Substitutions in a nanobody designed against a Cytophagales DUF4142 protein

The target was a DUF4142 domain-containing protein from Cytophagales: MKTSTAGTLLLAACLLTACGNDAKDKAQEQNEARIDKQATAMSDDAKKEAKQVAGYMVDLFSMGLTEYELSKIALQKATNPEVRSYAQQAMNAHQQSEKSLRDAARQLNVTLPAGLSDDGEDRVSELQNTKAGTAFDIQYLKEMGTVNNKTIDLAKDLRDDAPTDQVRDIAKKILADDNTHKDRAKQLKNVLE

The starting binder was a nanobody (VHH): EVQLVESGGGLVQPGGSLRLSCAASGFNLFGPSSIGWVRRAPGKGEELVAYLLAVFGSTWYADSVKGRFTISADISKNTAYLQMNSLRVEDTAVYYCARGRRFFGSPGAADYWGQGTLVTVSS

Here is the predicted structure of the unmutated complex.
Amino acid sequence: MKTSTAGTLLLAACLLTACGNDAKDKAQEQNEARIDKQATAMSDDAKKEAKQVAGYMVDLFSMGLTEYELSKIALQKATNPEVRSYAQQAMNAHQQSEKSLRDAARQLNVTLPAGLSDDGEDRVSELQNTKAGTAFDIQYLKEMGTVNNKTIDLAKDLRDDAPTDQVRDIAKKILADDNTHKDRAKQLKNVLE
Amino acid sequence: EVQLVESGGGLVQPGGSLRLSCAASGFNLFGPSSIGWVRRAPGKGEELVAYLLAVFGSTWYADSVKGRFTISADISKNTAYLQMNSLRVEDTAVYYCARGRRFFGSPGAADYWGQGTLVTVSS
Repeated sequence: MKTSTAGTLLLAACLLTACGNDAKDKAQEQNEARIDKQATAMSDDAKKEAKQVAGYMVDLFSMGLTEYELSKIALQKATNPEVRSYAQQAMNAHQQSEKSLRDAARQLNVTLPAGLSDDGEDRVSELQNTKAGTAFDIQYLKEMGTVNNKTIDLAKDLRDDAPTDQVRDIAKKILADDNTHKDRAKQLKNVLE
Repeated sequence: EVQLVESGGGLVQPGGSLRLSCAASGFNLFGPSSIGWVRRAPGKGEELVAYLLAVFGSTWYADSVKGRFTISADISKNTAYLQMNSLRVEDTAVYYCARGRRFFGSPGAADYWGQGTLVTVSS
């Protein structure tokens, strides 16, 4: 269940979430307001479905920013050459998926997050504070696996609910890439443990 | 009974304007899906001209019509429109209104099709 509901619960959700400055939450609040304004005469189900699609895109983009920042750190601090190679591949894949998600968002008038979520900032900070060495490499791969699990689920949801073939194809591509990156991270982590 | 009915076609001179209408009955034209216009010119295949995702407030236009055509909606009348300005001879075609949940870039993906309305641009 969301932290907010209808008019009165929107006030309650605003009191609970209005104190947060999470970039992900700000973007989605703008999307939901825009959808409500644009679709005044439309059914509640149509608006709910549009808000869900916007939410999947916001969450995917947010997790992508986290993956990118974690990998940037790993390029600098990882000691294992295969882990650095994985990090470079993850950064390259993010650049492609970022471009695709921005194009889809433009098509759908969806606002994407301007920066990391609070969760993304916490993950990045924790990795930055981890001393270089095999433990760092393992922690990086573990974090990437966790984030990839979430993006796989989001990509499946976006694929299934996509309002256009373009958005569906973008979601399918991200899903395929994330599965590959998850498998590679697991393989490397198993070798290092 | 489910219908899409196009109207507004006709003969017009190059540089002229027409407005096509697509009225739906028996279903909601503007649900979570798109509404679009597809045209078939003599000797050519189908071309997706424009679509509208009303719930998102977003539109798309083929490069061949960008800046000249405008798709719009009157949700209360369950009707979509295509305003066609600065018409050219190559815009001559039968224009179909189409609706589909995943309708974009693939005219054959539409759930519902109208009967078509002929637009002839000729001097």

Residues are numbered sequentially along each chain, not by an antibody scheme, and belong to the binder unless marked as the target's. All structures were computed, and the binding outcomes are predictions drawn from them rather than measurements.

The site comprised a largely nonpolar patch of target Met42, Ala50, Val53, Leu108 and Pro163, bordered by polar residues. Ala54, Val55 and Phe56 of CDR2 covered the patch, while Tyr51 and Ser58 hydrogen-bonded to target Gln107. CDR1 met target Glu49, and CDR3 lay beside target Thr164, Gln166 and Arg168. Each mutant was made from, and compared with, the best design so far, called the template.

Val55→Lys, Ser58→Leu, Arg102→Tyr and Phe104→Ile together were predicted to make binding much weaker. No reliable pose emerged. Lysine put a charge where valine had met target Met42 and Ala50, and leucine lacked the hydroxyl that had bonded to the backbone of target Gln107. These costs may have outweighed any relief from removing Arg102, a positive charge near target Arg168.

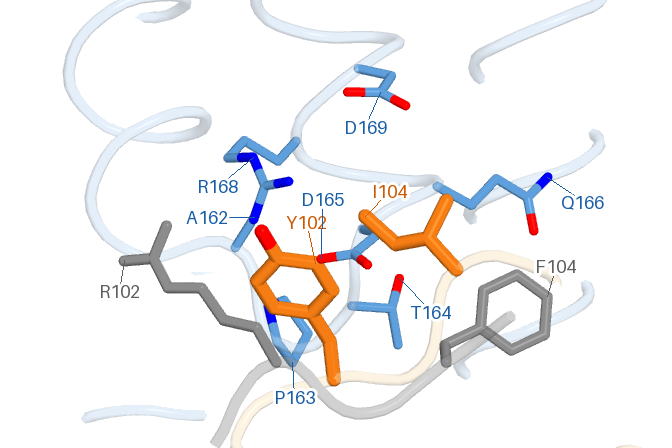
Arg102→Tyr and Phe104→Ile, laid onto the template's pose near target Thr164, Gln166 and Arg168, with old side chains gray, new ones orange and target residues blue. Only one of the repeated predictions is pictured each time, with dashes for its possible hydrogen bonds; the text goes by what most predictions agree on, which may be fewer bonds.

Our model estimated that Gly57→Met with Ser106→Ala diminished binding. Met57 kept the backbone hydrogen bond to target Asn109 and added packing against target Gln38, while Phe56 reached target Val110. Ala106 lost only a marginal contact with target Asp165. The contacts did not explain the decline.

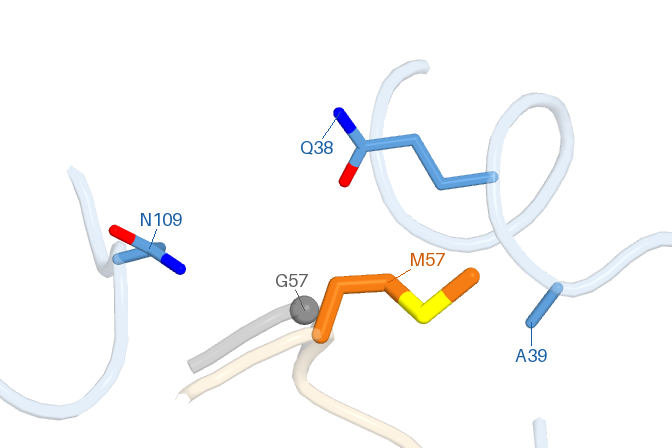
Gly57→Met beside target Gln38, Ala39 and Asn109.

With Gly100→Ala in CDR3, predicted affinity decreased relative to the template. Gly100 had made no stable target contact, and the mutant could not be placed with confidence. The loop may have needed glycine's small size or backbone freedom.

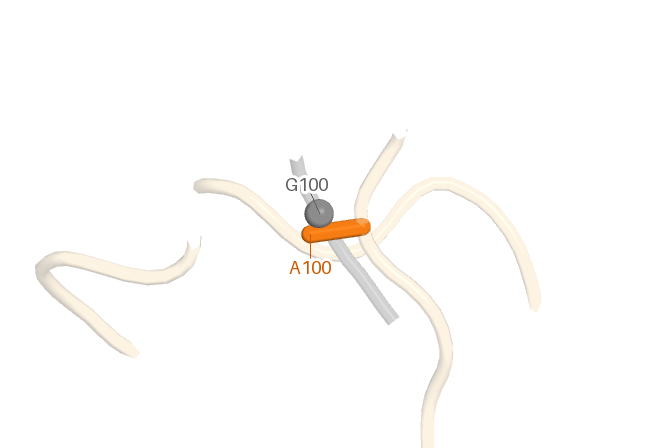
Gly100→Ala, with no target residue near enough to draw.

Combining Ala54→Asp, Phe56→Ile, Gly57→Arg and Ser58→Asn was expected to make binding much weaker. The complex was uncertain. Aspartate brought charge to a position that had rested on target Met42, and isoleucine replaced the ring lying against target Ala50, Val53, Leu108 and Pro163. Either could have disrupted nonpolar packing, but neither was isolated.

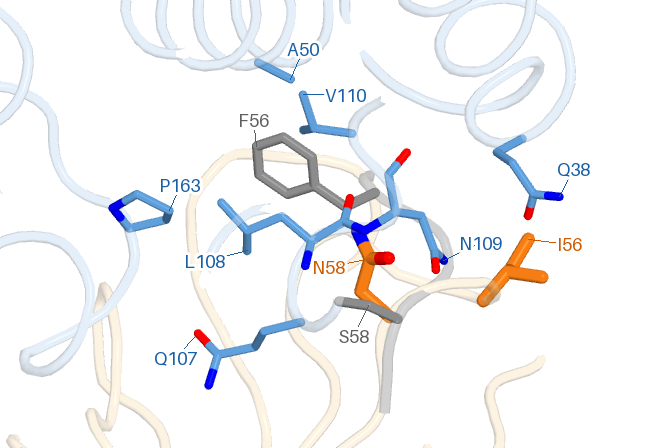
Phe56→Ile and Ser58→Asn, laid onto the template's pose near target Ala50, Gln107, Leu108 and Pro163.

The model estimated that Tyr51→Gln with Val55→Tyr greatly diminished binding. It found no dependable pose. Glutamine may have been too short to preserve Tyr51's hydrogen bond to target Gln107, and tyrosine too bulky for valine's place against target Met42 and Ala50.

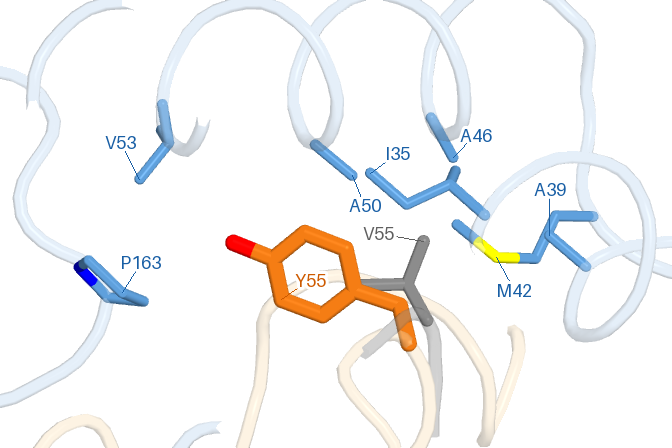
Val55→Tyr among target Met42, Ala46 and Ala50.

For Phe56→Tyr with Ser58→Asn, computed affinity fell far below the template's. The binder's position was unresolved. The added hydroxyl may have suited the ring's nonpolar surroundings poorly, or asparagine may have failed to reproduce serine's bond to the backbone of target Gln107.

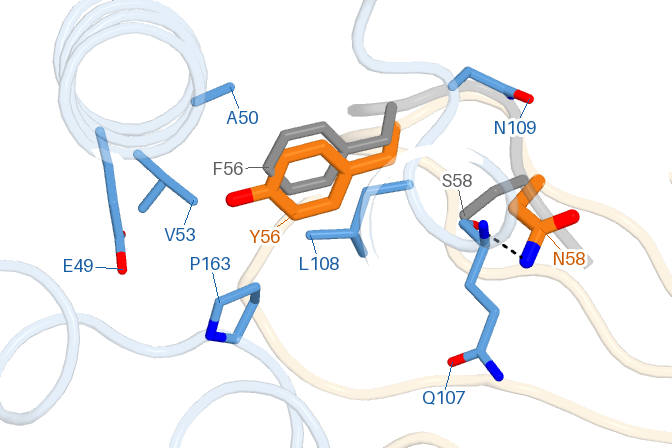
Phe56→Tyr and Ser58→Asn near target Val53, Gln107 and Leu108.

Ser58→Phe alone was predicted to make binding much weaker. Again no pose was trustworthy. Phenylalanine added bulk and removed the hydroxyl bonded to the backbone of target Gln107. This suggested a need for a small hydrogen-bonding side chain, consistent with the earlier mutants carrying leucine or asparagine here.

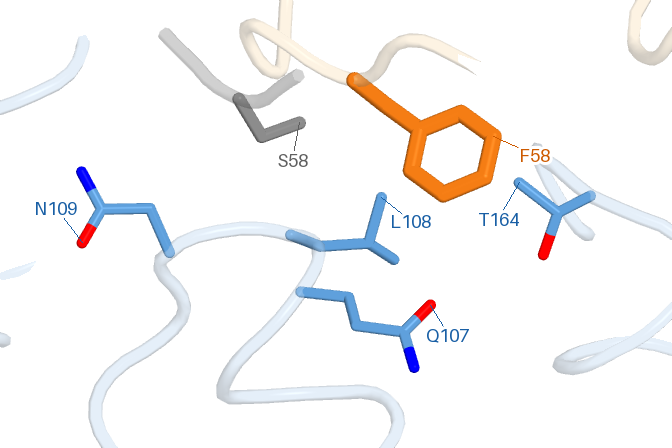
Ser58→Phe beside target Gln107, Leu108 and Asn109.

Our model estimated that Val55→Ala reduced binding. Alanine still met target Met42 but no longer reached target Ala50. Taken with the lysine and tyrosine mutants, this pointed to a space best filled by a medium-sized nonpolar side chain.

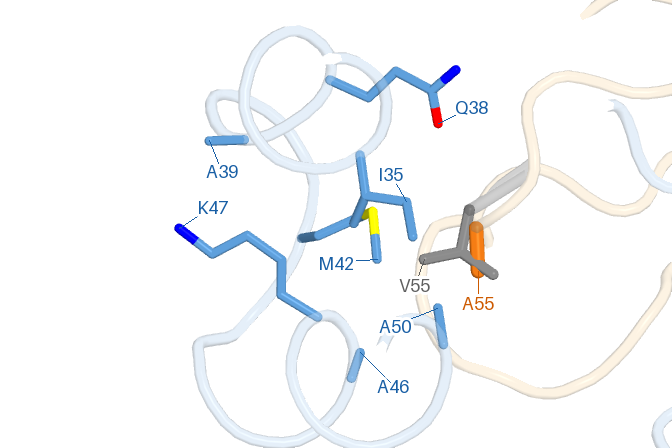
Val55→Ala among target Met42, Ala46, Lys47 and Ala50.

With Ser34→Pro and Gly57→Asn, predicted affinity increased, and this mutant became the template. Pro34 grazed target Pro163, whereas serine had made no lasting contact. Asn57 retained the backbone bond to target Asn109 and added packing against target Gln38, and Phe56 reached target Val110. Target Gln107 lost its hydrogen bond to Tyr51 but gained bonds to Ser58 and the Thr59 backbone. Since Met57 had also reached target Gln38, that contact alone was an insufficient explanation.

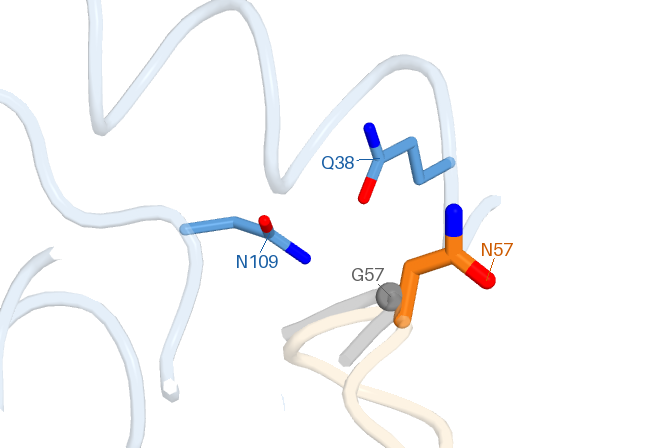
Gly57→Asn beside target Gln38 and Asn109.

Phe56→Val with Gly105→His was expected to make binding much weaker. No convincing complex was obtained. Valine was probably too small to replace a ring spanning target Ala50, Val53, Leu108 and Val110, although histidine could also have disturbed CDR3 where Gly105 had brushed target Asp165.

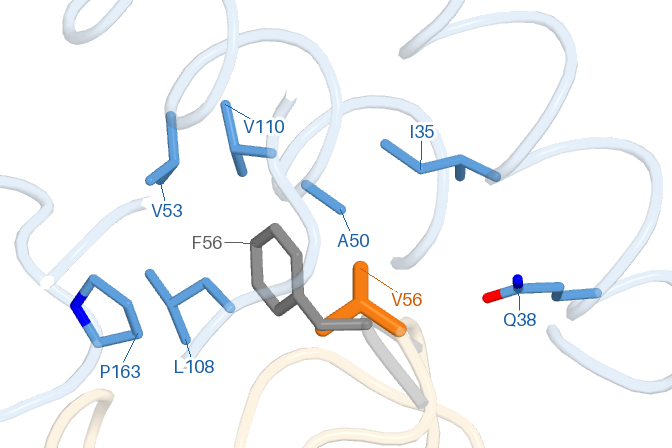
Phe56→Val, laid onto the template's pose near target Ala50, Val53, Leu108 and Val110.

By the model's estimate, Leu53→Ile, Val55→Tyr, Arg102→His and Phe103→Arg together sharply diminished binding. The new contacts could not be assigned. Leu53 had rested on target Pro163, and Arg102 on target Asp161. Tyrosine may again have crowded position 55, while arginine risked repulsion where Phe103 had lain against target Arg168.

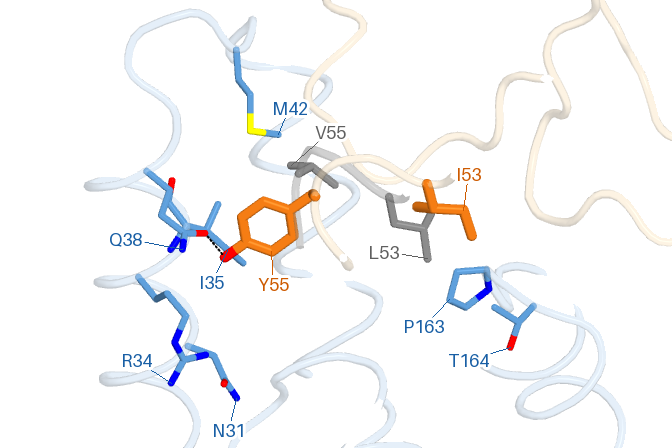
Val55→Tyr and Leu53→Ile with target Ile35, Met42, Pro163 and Thr164.

With Phe30→Ser in CDR1, computed affinity rose, and the substitution was carried forward. Phenylalanine had only skimmed target Met42. Serine settled against it and used its own backbone to hydrogen-bond with target Ser43, including that residue's backbone. The smaller side chain probably let the loop approach more closely.

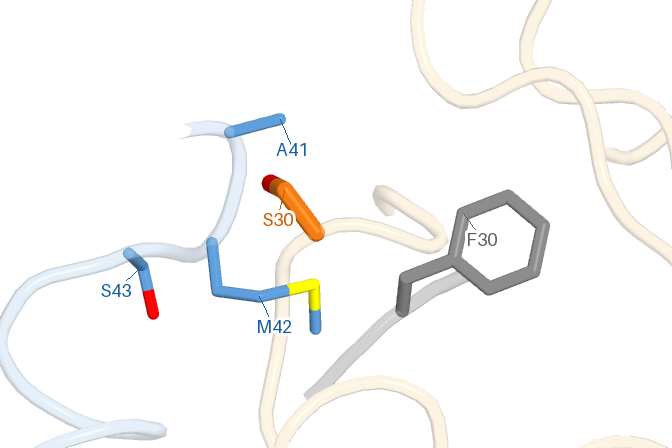
Phe30→Ser beside target Ala41, Met42 and Ser43.

Pro32→Ile with Ala109→Asn was predicted to make binding weaker. Ile32 kept proline's contact with target Glu49 but lost target Ala46, and Ser30 gave up a backbone hydrogen bond to target Ser43. Asn109 bonded to target Asp165 from a previously unengaged position, which apparently did not compensate.

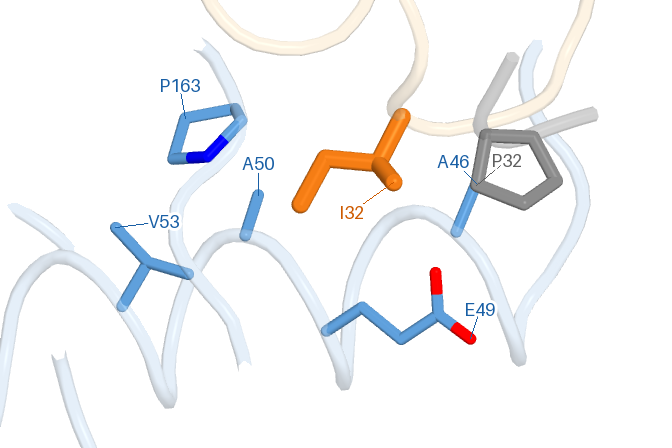
Pro32→Ile near target Ala46, Glu49, Ala50 and Pro163.

Our model estimated that Phe104→Gly greatly diminished binding. Phenylalanine had lightly touched target Pro163, Thr164 and Asp165, and glycine brushed only the last. Elsewhere, framework residue Ile75 gained contact with target Met42, and Ser30 lost a backbone bond to target Ser43. The small local changes did not account for so large an effect.

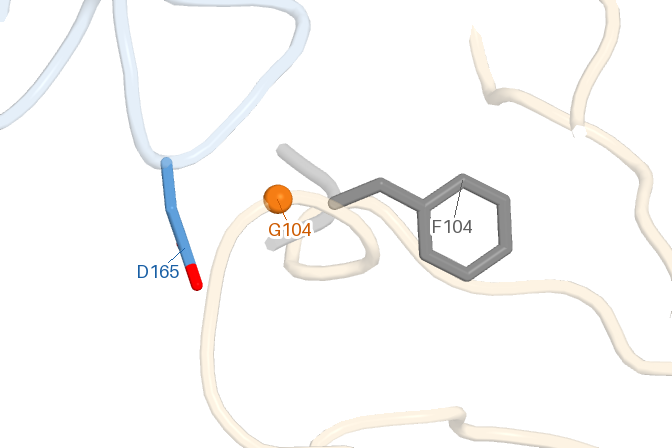
Phe104→Gly near target Asp165, with the template laid onto the mutant's pose.

For Gly31→Ser, Pro32→Ile, Phe103→Met and Phe104→Gly together, predicted affinity increased, and all four entered the template. Ile32 lay against target Glu49, Ala50 and Pro163, whereas proline had met target Ala46 and Glu49. Ser30 now bonded to target Ser43 through its side chain instead of its backbone, and Leu53 replaced Tyr51 against target Thr164. Ser31 and Gly104 made only glancing contacts, and Met103 lost phenylalanine's packing against target Thr164 and Arg168. Ile32 and Gly104 had both appeared in poorer mutants, so their effects seemed to depend on context, and no single substitution could be credited.

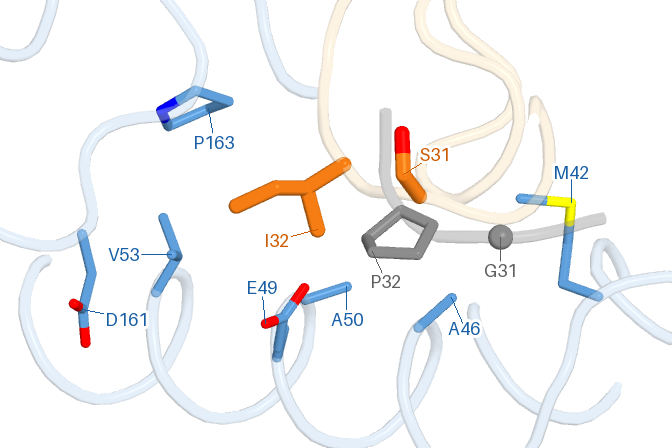
Pro32→Ile and Gly31→Ser near target Met42, Ala46, Glu49, Ala50 and Pro163.

Leu53→Ile with Arg101→Lys was expected to leave binding about the same, and the template was retained. Ile53 only grazed target Leu108 and Thr164, where leucine had packed. Lys101 kept the contact with target Pro163 and the backbone bond to target Asp165, but lost arginine's salt bridge to that aspartate and its wider packing. Ala54 and Phe56 also lost contact with target Met42 and Pro163, respectively. Reduced repulsion from target Arg168 may have offset these losses.

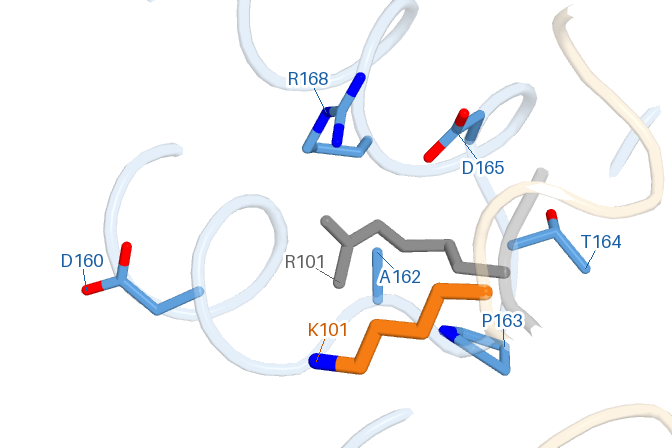
Arg101→Lys beside target Pro163, Thr164, Asp165 and Arg168.

The best design carried Phe30→Ser, Gly31→Ser, Pro32→Ile, Ser34→Pro, Gly57→Asn, Phe103→Met and Phe104→Gly. Its interface was modeled with confidence, and its predicted binding was far better than the starting nanobody's. Its sequence was: EVQLVESGGGLVQPGGSLRLSCAASGFNLSSISPIGWVRRAPGKGEELVAYLLAVFNSTWYADSVKGRFTISADISKNTAYLQMNSLRVEDTAVYYCARGRRMGGSPGAADYWGQGTLVTVSS

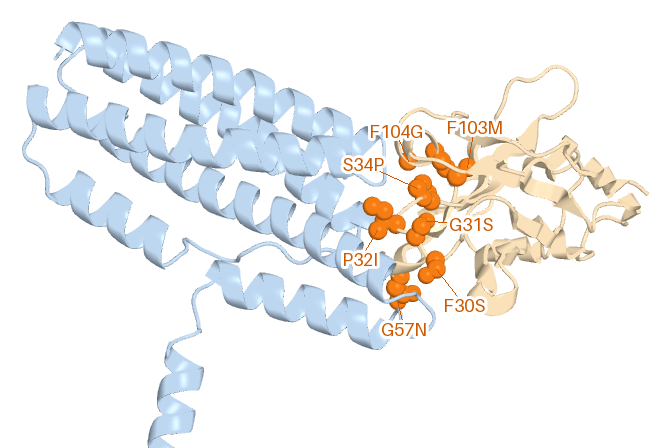
The final complex, with the target pale blue, the binder pale orange and side chains that differ from the start as orange spheres.

Overall, the predictions favored a nonpolar CDR2 core. Phe56 supplied an aromatic ring against target Ala50, Val53, Leu108 and Pro163, and Val55 a compact branched side chain against target Met42, Ala46, Lys47 and Ala50. Ile32, Leu53, Ala54 and Ile75 extended this packing. At the rim, the predictions favored small polar residues, with Ser30 bonding to target Ser43, Ser58 to the backbone of target Gln107, and Asn57, never tested alone, to target Gln38. Arg101 anchored CDR3 at target Asp165, and lysine appeared tolerable there. The clearest changes to avoid were shrinking Val55, placing a bulky ring at position 30 or 58, replacing Gly100 with alanine, and removing the Phe104 side chain on its own. Combined mutants also argued, less directly, against replacing Phe56 or adding charge or bulk to the CDR2 core.